# Shaping a minibinder for a Nocardia endonuclease domain

An isoleucine, greasy and branched, sits in a loop just beyond a short strand of our target, a putative restriction endonuclease domain-containing protein from Nocardia cyriacigeorgica. We follow a 66-residue minibinder as it is edited against this protein. Every structure and outcome here is a computed prediction, and none is an experimental measurement.

Target sequence: MELACLLRDALKAAGRSDLRVLPAVAVRINTAFRTGVIPDIVVVDTDINQTSFAPENVVLAVEIWSPGNTREERDTKIAGYASARVPYLWVVEMPTGKPVTFSGYAMGEHGYRQEVRAAAGETVKAPAPVPIVVNTAELR

Starting binder: MLPYKIPASELTPEDIERLRKFARFEYDPEDGGYRVTPKNRVFDPEDDDEWRDLEFLARLLRNNAQ

Predicted structure:
């Protein structure tokens, strides 16, 4: 996954060996939503010897949305991450025949704030635990 | 969620029945395997059987991630 490599490179460059990038982990959300989710990519701050993680160990969740995802599934995941106060959330949309979009969110006092939005080959500094730049042309 | 490609040799019909409430499974004869698309569901976080099934799915997807 190209995004996972981007994240790993950025963490290494910043000397953040305490953070790990994983695909396909299960996150048990024990809030009012009572939801188990599998984010497309996560950055965690704990040992990676297990397949599931508590949300307090998730620093960044990345969701890659394709045409097969329902709006309800998307909203449930976002609400779960927000209720667990996951610090950063990235949403990449890959609609068929349309430009890829990137939205970067950071957790604020009242929920996620969209810090950046990019499309059509734009490059942005993404909200993240380390400095990182996302080029939407490279996400395809 | 992007679909994962999982070889048919890694899934039994029983595995698919266990996991279909957590993911959609579509056989692709060109690849000789399944396109697996995880989906959300609401579950009781105290239900150890459902959590074990979700963890099994996550392990399967991670082993086949690119």
């Amino acid at each position: 996954m190209e995004l996972a490599c981007l994240l790993r490179d950025a963490l290494k460059a910043a000397g953040r060996s305490d953070l790990r990038v994983l695909p396909a982990v299960a996150v048990r959300i024990n809030t009012a939503f009572r939801t188990g989710v599998i984010p497309d990519i996560v950055v965690v701050d704990t040992d990676i010897n297990q397949t599931s993680f508590a949300p307090e160990n998730v620093v960044l969740a990345v969701e890659i949305w394709s045409p097969g995802n329902t709006r309800e599934e998307r909203d449930t995941k976002i609400a779960g991450y927000a209720s667990a106060r996951v610090p950063y959330l990235w949403v990449v949309e890959m609609p068929t025949g349309k430009p890829v979009t990137f939205s970067g969110y950071a957790m604020g006092e009242h929920g996620y704030r969209q810090e950046v939005r990019a499309a059509a080959g734009e490059t942005v500094k993404a909200p993240a635990p380390v400095p990182i730049v996302v080029n939407t042309a490279e996400l395809r | 969620m992007l679909p994962y490609k999982i070889p048919a040799s890694e899934l039994t019909p029983e595995d698919i029945e266990r996991l279909r409430k957590f993911a959609r499974f579509e056989y692709d004869p060109e690849d000789g395997g399944y396109r697996v698309t995880p989906k959300n569901r609401v579950f009781d976080p105290e239900d150890d059987d459902e959590w074990r099934d979700l963890e099994f799915l996550a392990r399967l997807l991670r082993n086949n991630a690119q």

The starting binder has no reliably predicted pose. Each step edits the current lead, meaning the best design so far, and is judged against it.

## Step 1: M1Y/Q66W

With M1Y/Q66W, predicted binding is about level with the current lead. Both ends of the binder become aromatic, but the pose is uncertain before and after, leaving no contacts to interpret. Neither edit is kept.

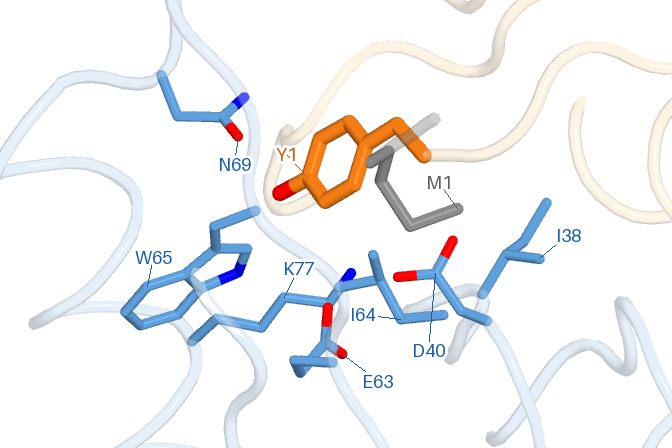
M1Y is shown near target I38, D40 and I64, with the old side chain gray, the new one orange and target residues blue. These views use one predicted model apiece and draw its polar contacts as dashes; a bond that most other predictions lack is treated as absent in the text.

## Step 2: R41Y/L61Q

The R41Y/L61Q variant's predicted engagement with the target fades. A loop loses a positive charge and the second helix trades a hydrophobic side chain for a polar one. With no dependable pose, we cannot say which matters. Both edits are dropped.

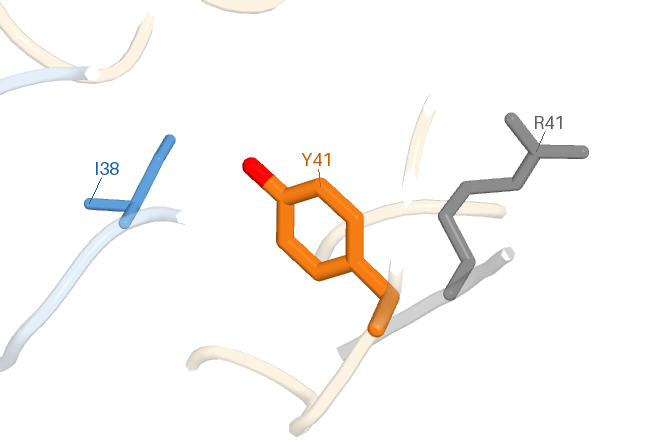
R41Y is shown with target I38, the old binder laid onto the new pose.

## Step 3: K39F

In silico, K39F should raise affinity greatly. The binder now settles into a defined pose, yet F39, in a loop, makes no consistent contact with the target. The contacts do not explain the gain, though the ring may help organize the binder's own loop. This variant becomes the current lead.

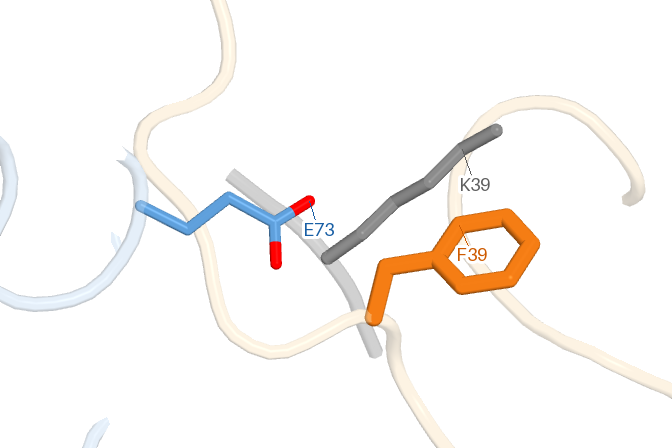
K39F is shown with target E73.

## Step 4: G33V/T37R

Carrying G33V/T37R, the binder is expected to attach far less firmly. Both positions lie in its third strand, and neither held the target steadily before. V33 still does not, while R37 hydrogen bonds to target S66.

Elsewhere, binder M1 leaves target I38, and binder D44 and E46 lose hydrogen bonds to target T35 and R34. Glycine allows backbone shapes that valine resists, so distortion is one possible cause. The pair is discarded.

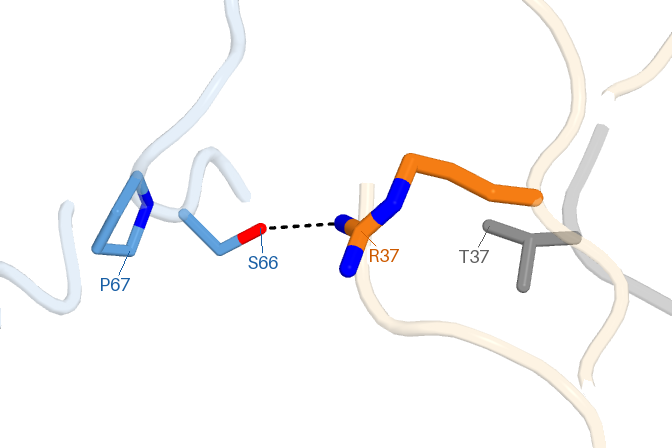
T37R is shown with target S66 and P67.

## Step 5: N40Y/E55L

Once N40Y/E55L is in place, the binder is predicted to bind far more loosely, and its pose becomes uncertain. Binder N40, in a loop, had hydrogen bonded to target N69 and K77. Binder E55, in the second helix, had rested against target T51 and S52, hydrogen bonding to the latter.

Tyrosine is much bulkier than asparagine, and leucine's side chain cannot hydrogen bond. Either could be a poor match for these polar patches, and neither is kept.

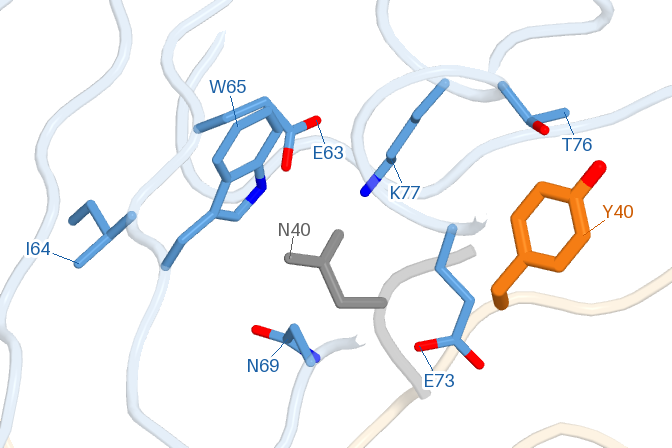
N40Y is shown near target N69 and K77, the variant laid onto the earlier design's pose.

## Step 6: T37R/D44R/L54F

The binder is altered by T37R/D44R/L54F, and its modelled grip tightens. In the second helix, L54 touched only target I38, whereas F54 spreads across A26, G36, V37 and I38. Binder W51 also gains contact with target T35, and binder A58 with I38. Binder R37 has no stable partner, and R44 trades aspartate's hydrogen bond to T35 for a glancing touch on R34 and T35.

A broad ring covering a hydrophobic patch is the likeliest explanation, although L54F is not tested alone. All three edits carry forward. That T37R is tolerated here also casts suspicion on G33V in step 4.

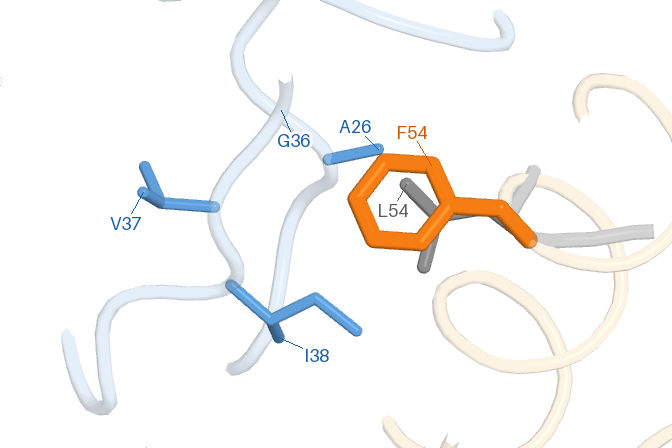
L54F is shown with target A26, G36, V37 and I38.

## Step 7: M1R/A58W

For M1R/A58W, predicted binding falls far below the current lead, and no reliable pose remains. Binder M1 had lain against target D40 and shared a backbone hydrogen bond with I64. Binder A58 had nestled against target V25, A26 and I38.

Tryptophan probably cannot fit where a methyl group sat so snugly, though the new charge at the terminus may contribute. Both edits are dropped.

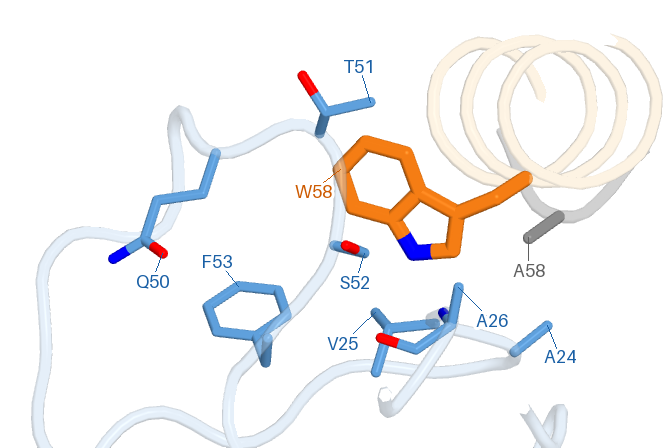
A58W is shown with target A24, V25 and A26.

## Step 8: N40D/P45M

The N40D/P45M variant's engagement with the target likely remains steady. Binder D40 keeps a hydrogen bond to target N69, adds one to W65 and turns the bond with K77 into a salt bridge, but it lies near negatively charged E63. In the same loop, M45 touches target R34 as proline did and adds a backbone hydrogen bond.

Meanwhile, binder F43 stops packing against target G36, and binder A58 leaves I38. Gains and losses may cancel, and the current lead stays.

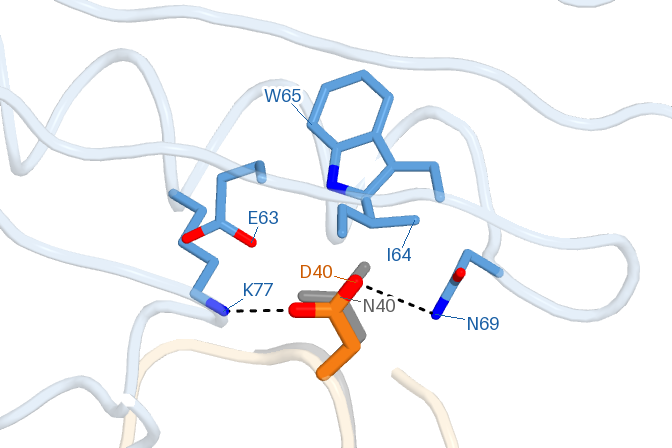
N40D is shown with target E63, W65, N69 and K77.

## Step 9: M1S/F43H

In silico, M1S/F43H should raise affinity. Binder S1 gives up methionine's contact with target D40, and H43 gives up phenylalanine's packing against G36. Both keep their backbone hydrogen bonds, to target I64 and G36 respectively.

Binder L2 now touches target I64 and makes a backbone hydrogen bond to D40. A smaller first residue may let its neighbor settle in, but the two edits cannot be separated. Both join the current lead.

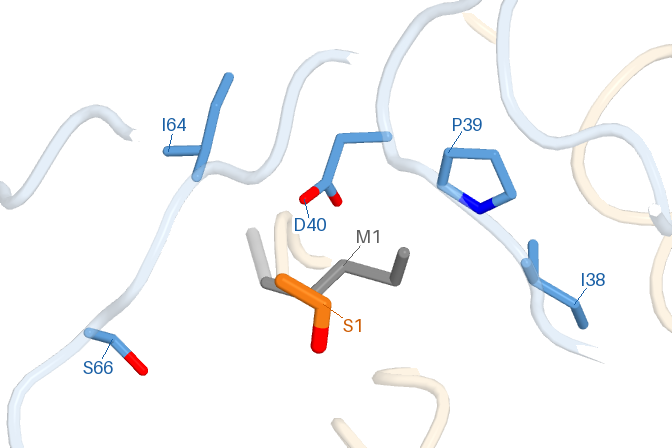
M1S is shown with target I38, D40 and I64.

## Step 10: D47S

Carrying D47S, the binder is expected to attach about as firmly as before. This loop position only brushes target R34 with either side chain, so its charge appears to matter little. D47 stays.

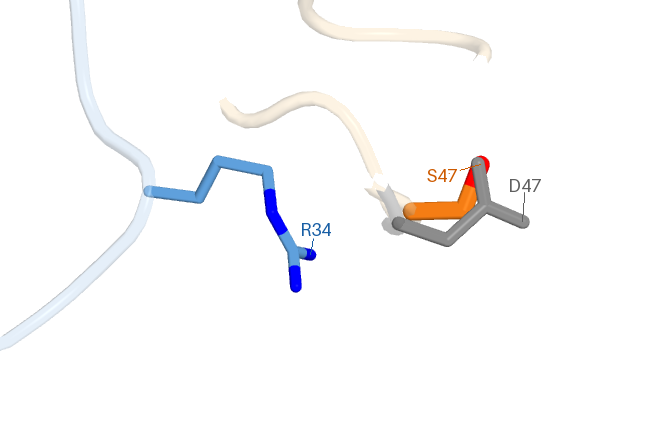
D47S is shown with target R34.

## Step 11: R37H/P45G

Once R37H/P45G is introduced, the binder is predicted to bind far more loosely. Binder H37 loses arginine's light contact with target S66. G45 replaces proline's packing on target R34 with backbone hydrogen bonds. Binder L61 gains target I38, while binder A58 loses V25.

These shifts hardly explain so large a drop. Glycine may leave the loop too flexible, a cost that methionine in step 8 would largely avoid, but R37H could also be responsible. Neither is kept.

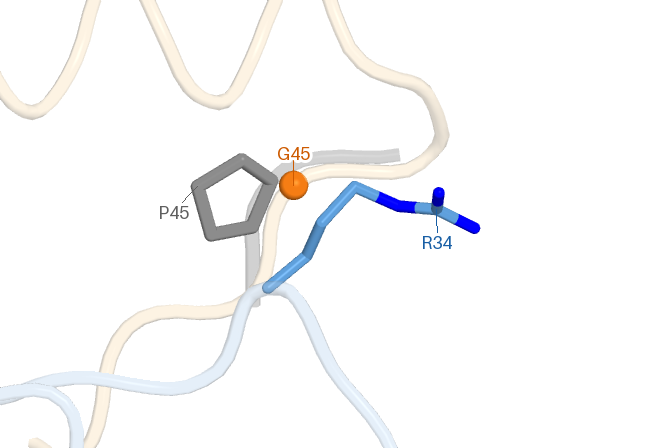
P45G is shown with target R34.

## Step 12: N40D/R59T

The binder is altered by N40D/R59T, and its computed grip strengthens. Binder D40 still rests on target N69, exchanging asparagine's hydrogen bonds for a salt bridge with K77, despite the nearby negative charges of target D40 and E63. Binder R41 gains packing against target E73. In the second helix, position 59 only grazes target T51 before and after.

The salt bridge is a plausible contributor, but N40D brought no net gain alongside P45M, so the credit stays with the pair. Both carry forward.

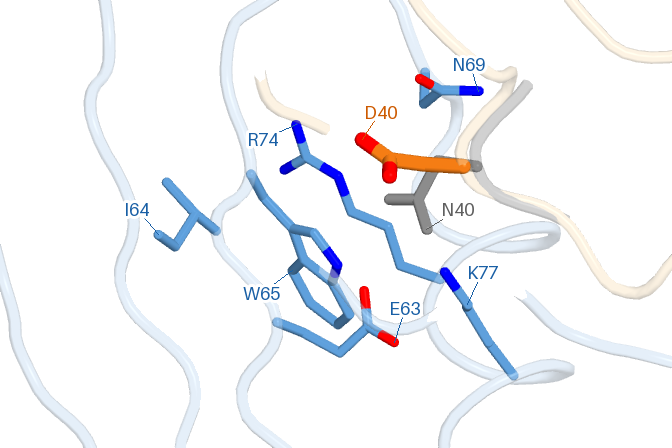
N40D is shown with target E63, N69 and K77.

## Step 13: L2F/A65Y

With L2F/A65Y, predicted binding is on par with the current lead. Near the binder's start, F2 keeps leucine's packing on target D40 and I64, while the backbone hydrogen bond to D40 passes to binder S1. At the other end, Y65 keeps alanine's contact with target P23 and adds packing and a hydrogen bond at target M1.

However, binder Y4 leaves target A24, and binder R62 loses L22 and I48. The larger rings seem to trade contacts without net benefit, and are not kept.

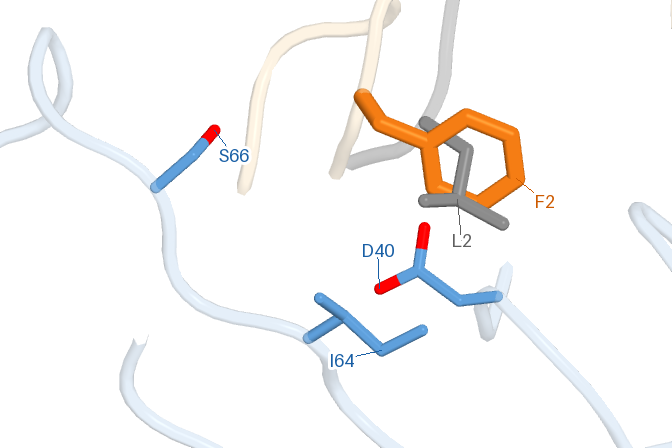
L2F is shown with target D40, I64 and S66.

## Step 14: S1Q/Y4D

The S1Q/Y4D variant's engagement with the target likely weakens. Binder Q1 loses the backbone hydrogen bond to target I64 and merely skims the surface. In the first strand, D4 loses tyrosine's contact with target A24. Binder L2 also releases target D40 and I64.

The binder's N-terminal segment appears to come loose, through either edit or both. The current lead stands.

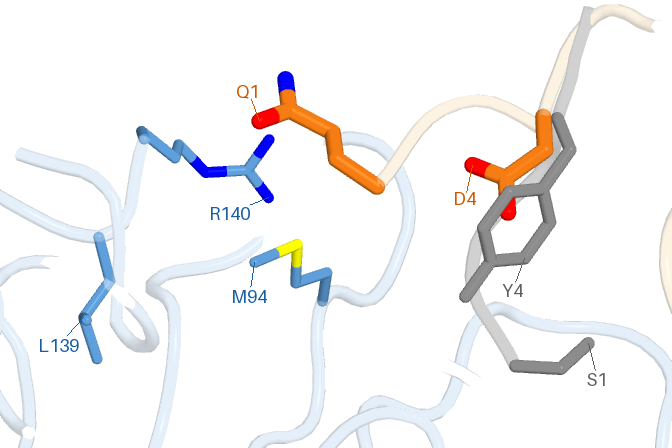
S1Q/Y4D is shown with target M94, L139 and R140, the old binder laid onto the new pose.

## Step 15: R44L/E46V/E55R

In silico, R44L/E46V/E55R should lower affinity. Binder L44 sits against target T35, which arginine only brushed. But V46 loses glutamate's backbone hydrogen bond to target R34, and binder P45 leaves R34 too. R55 still touches target T51 and S52, with its hydrogen bond moving from S52 to T51.

The loop's weaker hold on R34 is a reasonable suspect, though no edit is isolated. All three are dropped.

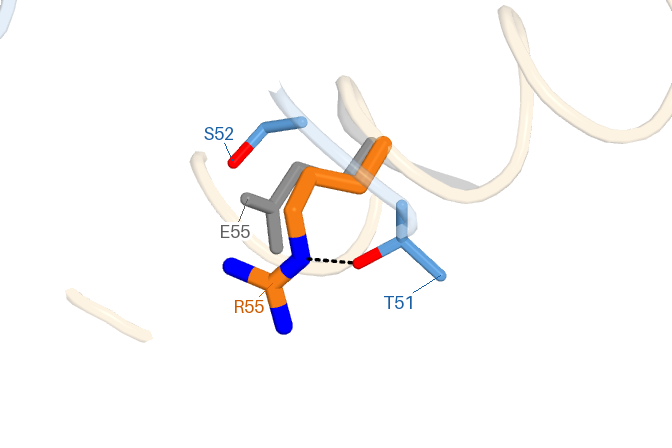
E55R is shown with target T51 and S52.

## Step 16: L2F/R41E

Carrying L2F/R41E, the binder is expected to attach with similar firmness. Binder F2 again covers target D40 and I64, and now M1. Reversing the charge at binder position 41 replaces a salt bridge to target E73 with one to R71, leaving E41 near the like charge of E73.

Binder D40 loses its bridge to target K77, while binder S1 and K21 gain hydrogen bonds. This mixed-charge surface seems to offer alternative pairings of similar value. Neither edit is kept.

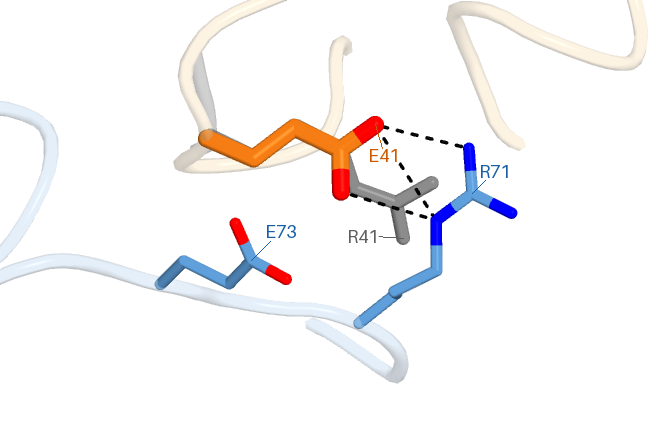
R41E is shown with target R71 and E73.

## The resulting design

The best design is the one from step 12, carrying M1S/T37R/K39F/N40D/F43H/D44R/L54F/R59T. It has a confidently modelled interface and is predicted to bind far better than the start.

Final binder: SLPYKIPASELTPEDIERLRKFARFEYDPEDGGYRVRPFDRVHRPEDDDEWRDFEFLATLLRNNAQ

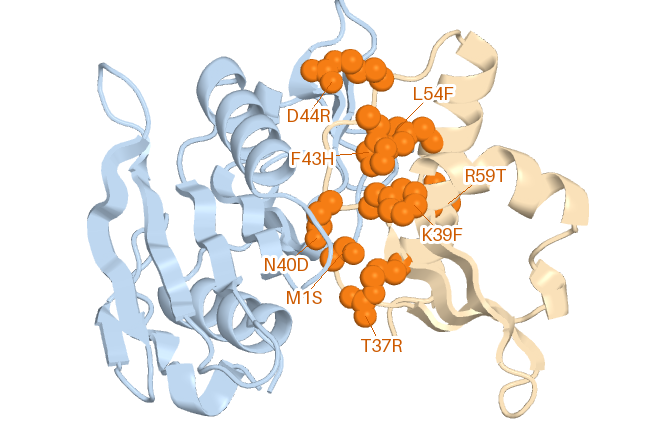
The final complex shows the target in pale blue, the binder in pale orange and the side chains that differ from the start as orange spheres.

## What this target wants

The predictions favor a hydrophobic helix face over target A24, V25, A26 and I38 and the adjoining strand. Binder W51 and F54 supply broad rings, L57 and L61 add aliphatic packing, and A58 fits best small, as far as tested. Along the edge, polar E55 hydrogen bonds to target S52, and R62 to the backbone of I48 and Q50.

The binder's long loop needs a different chemistry. H43 bonds through its backbone to target G36, while P45, E46 and D48 hold R34. Binder D40 and R41 pair with target K77 and E73, although other charge pairings are tolerated. Phenylalanine is favored at binder position 39 despite lacking a steady contact. At the N-terminus, small S1 and hydrophobic L2 lie against target I64.

The models argue against bulk at binder positions 33, 40 and 58, glycine at 45, and edits that detach the N-terminus or release target R34. These cautions come from combined edits, so each remains an inference.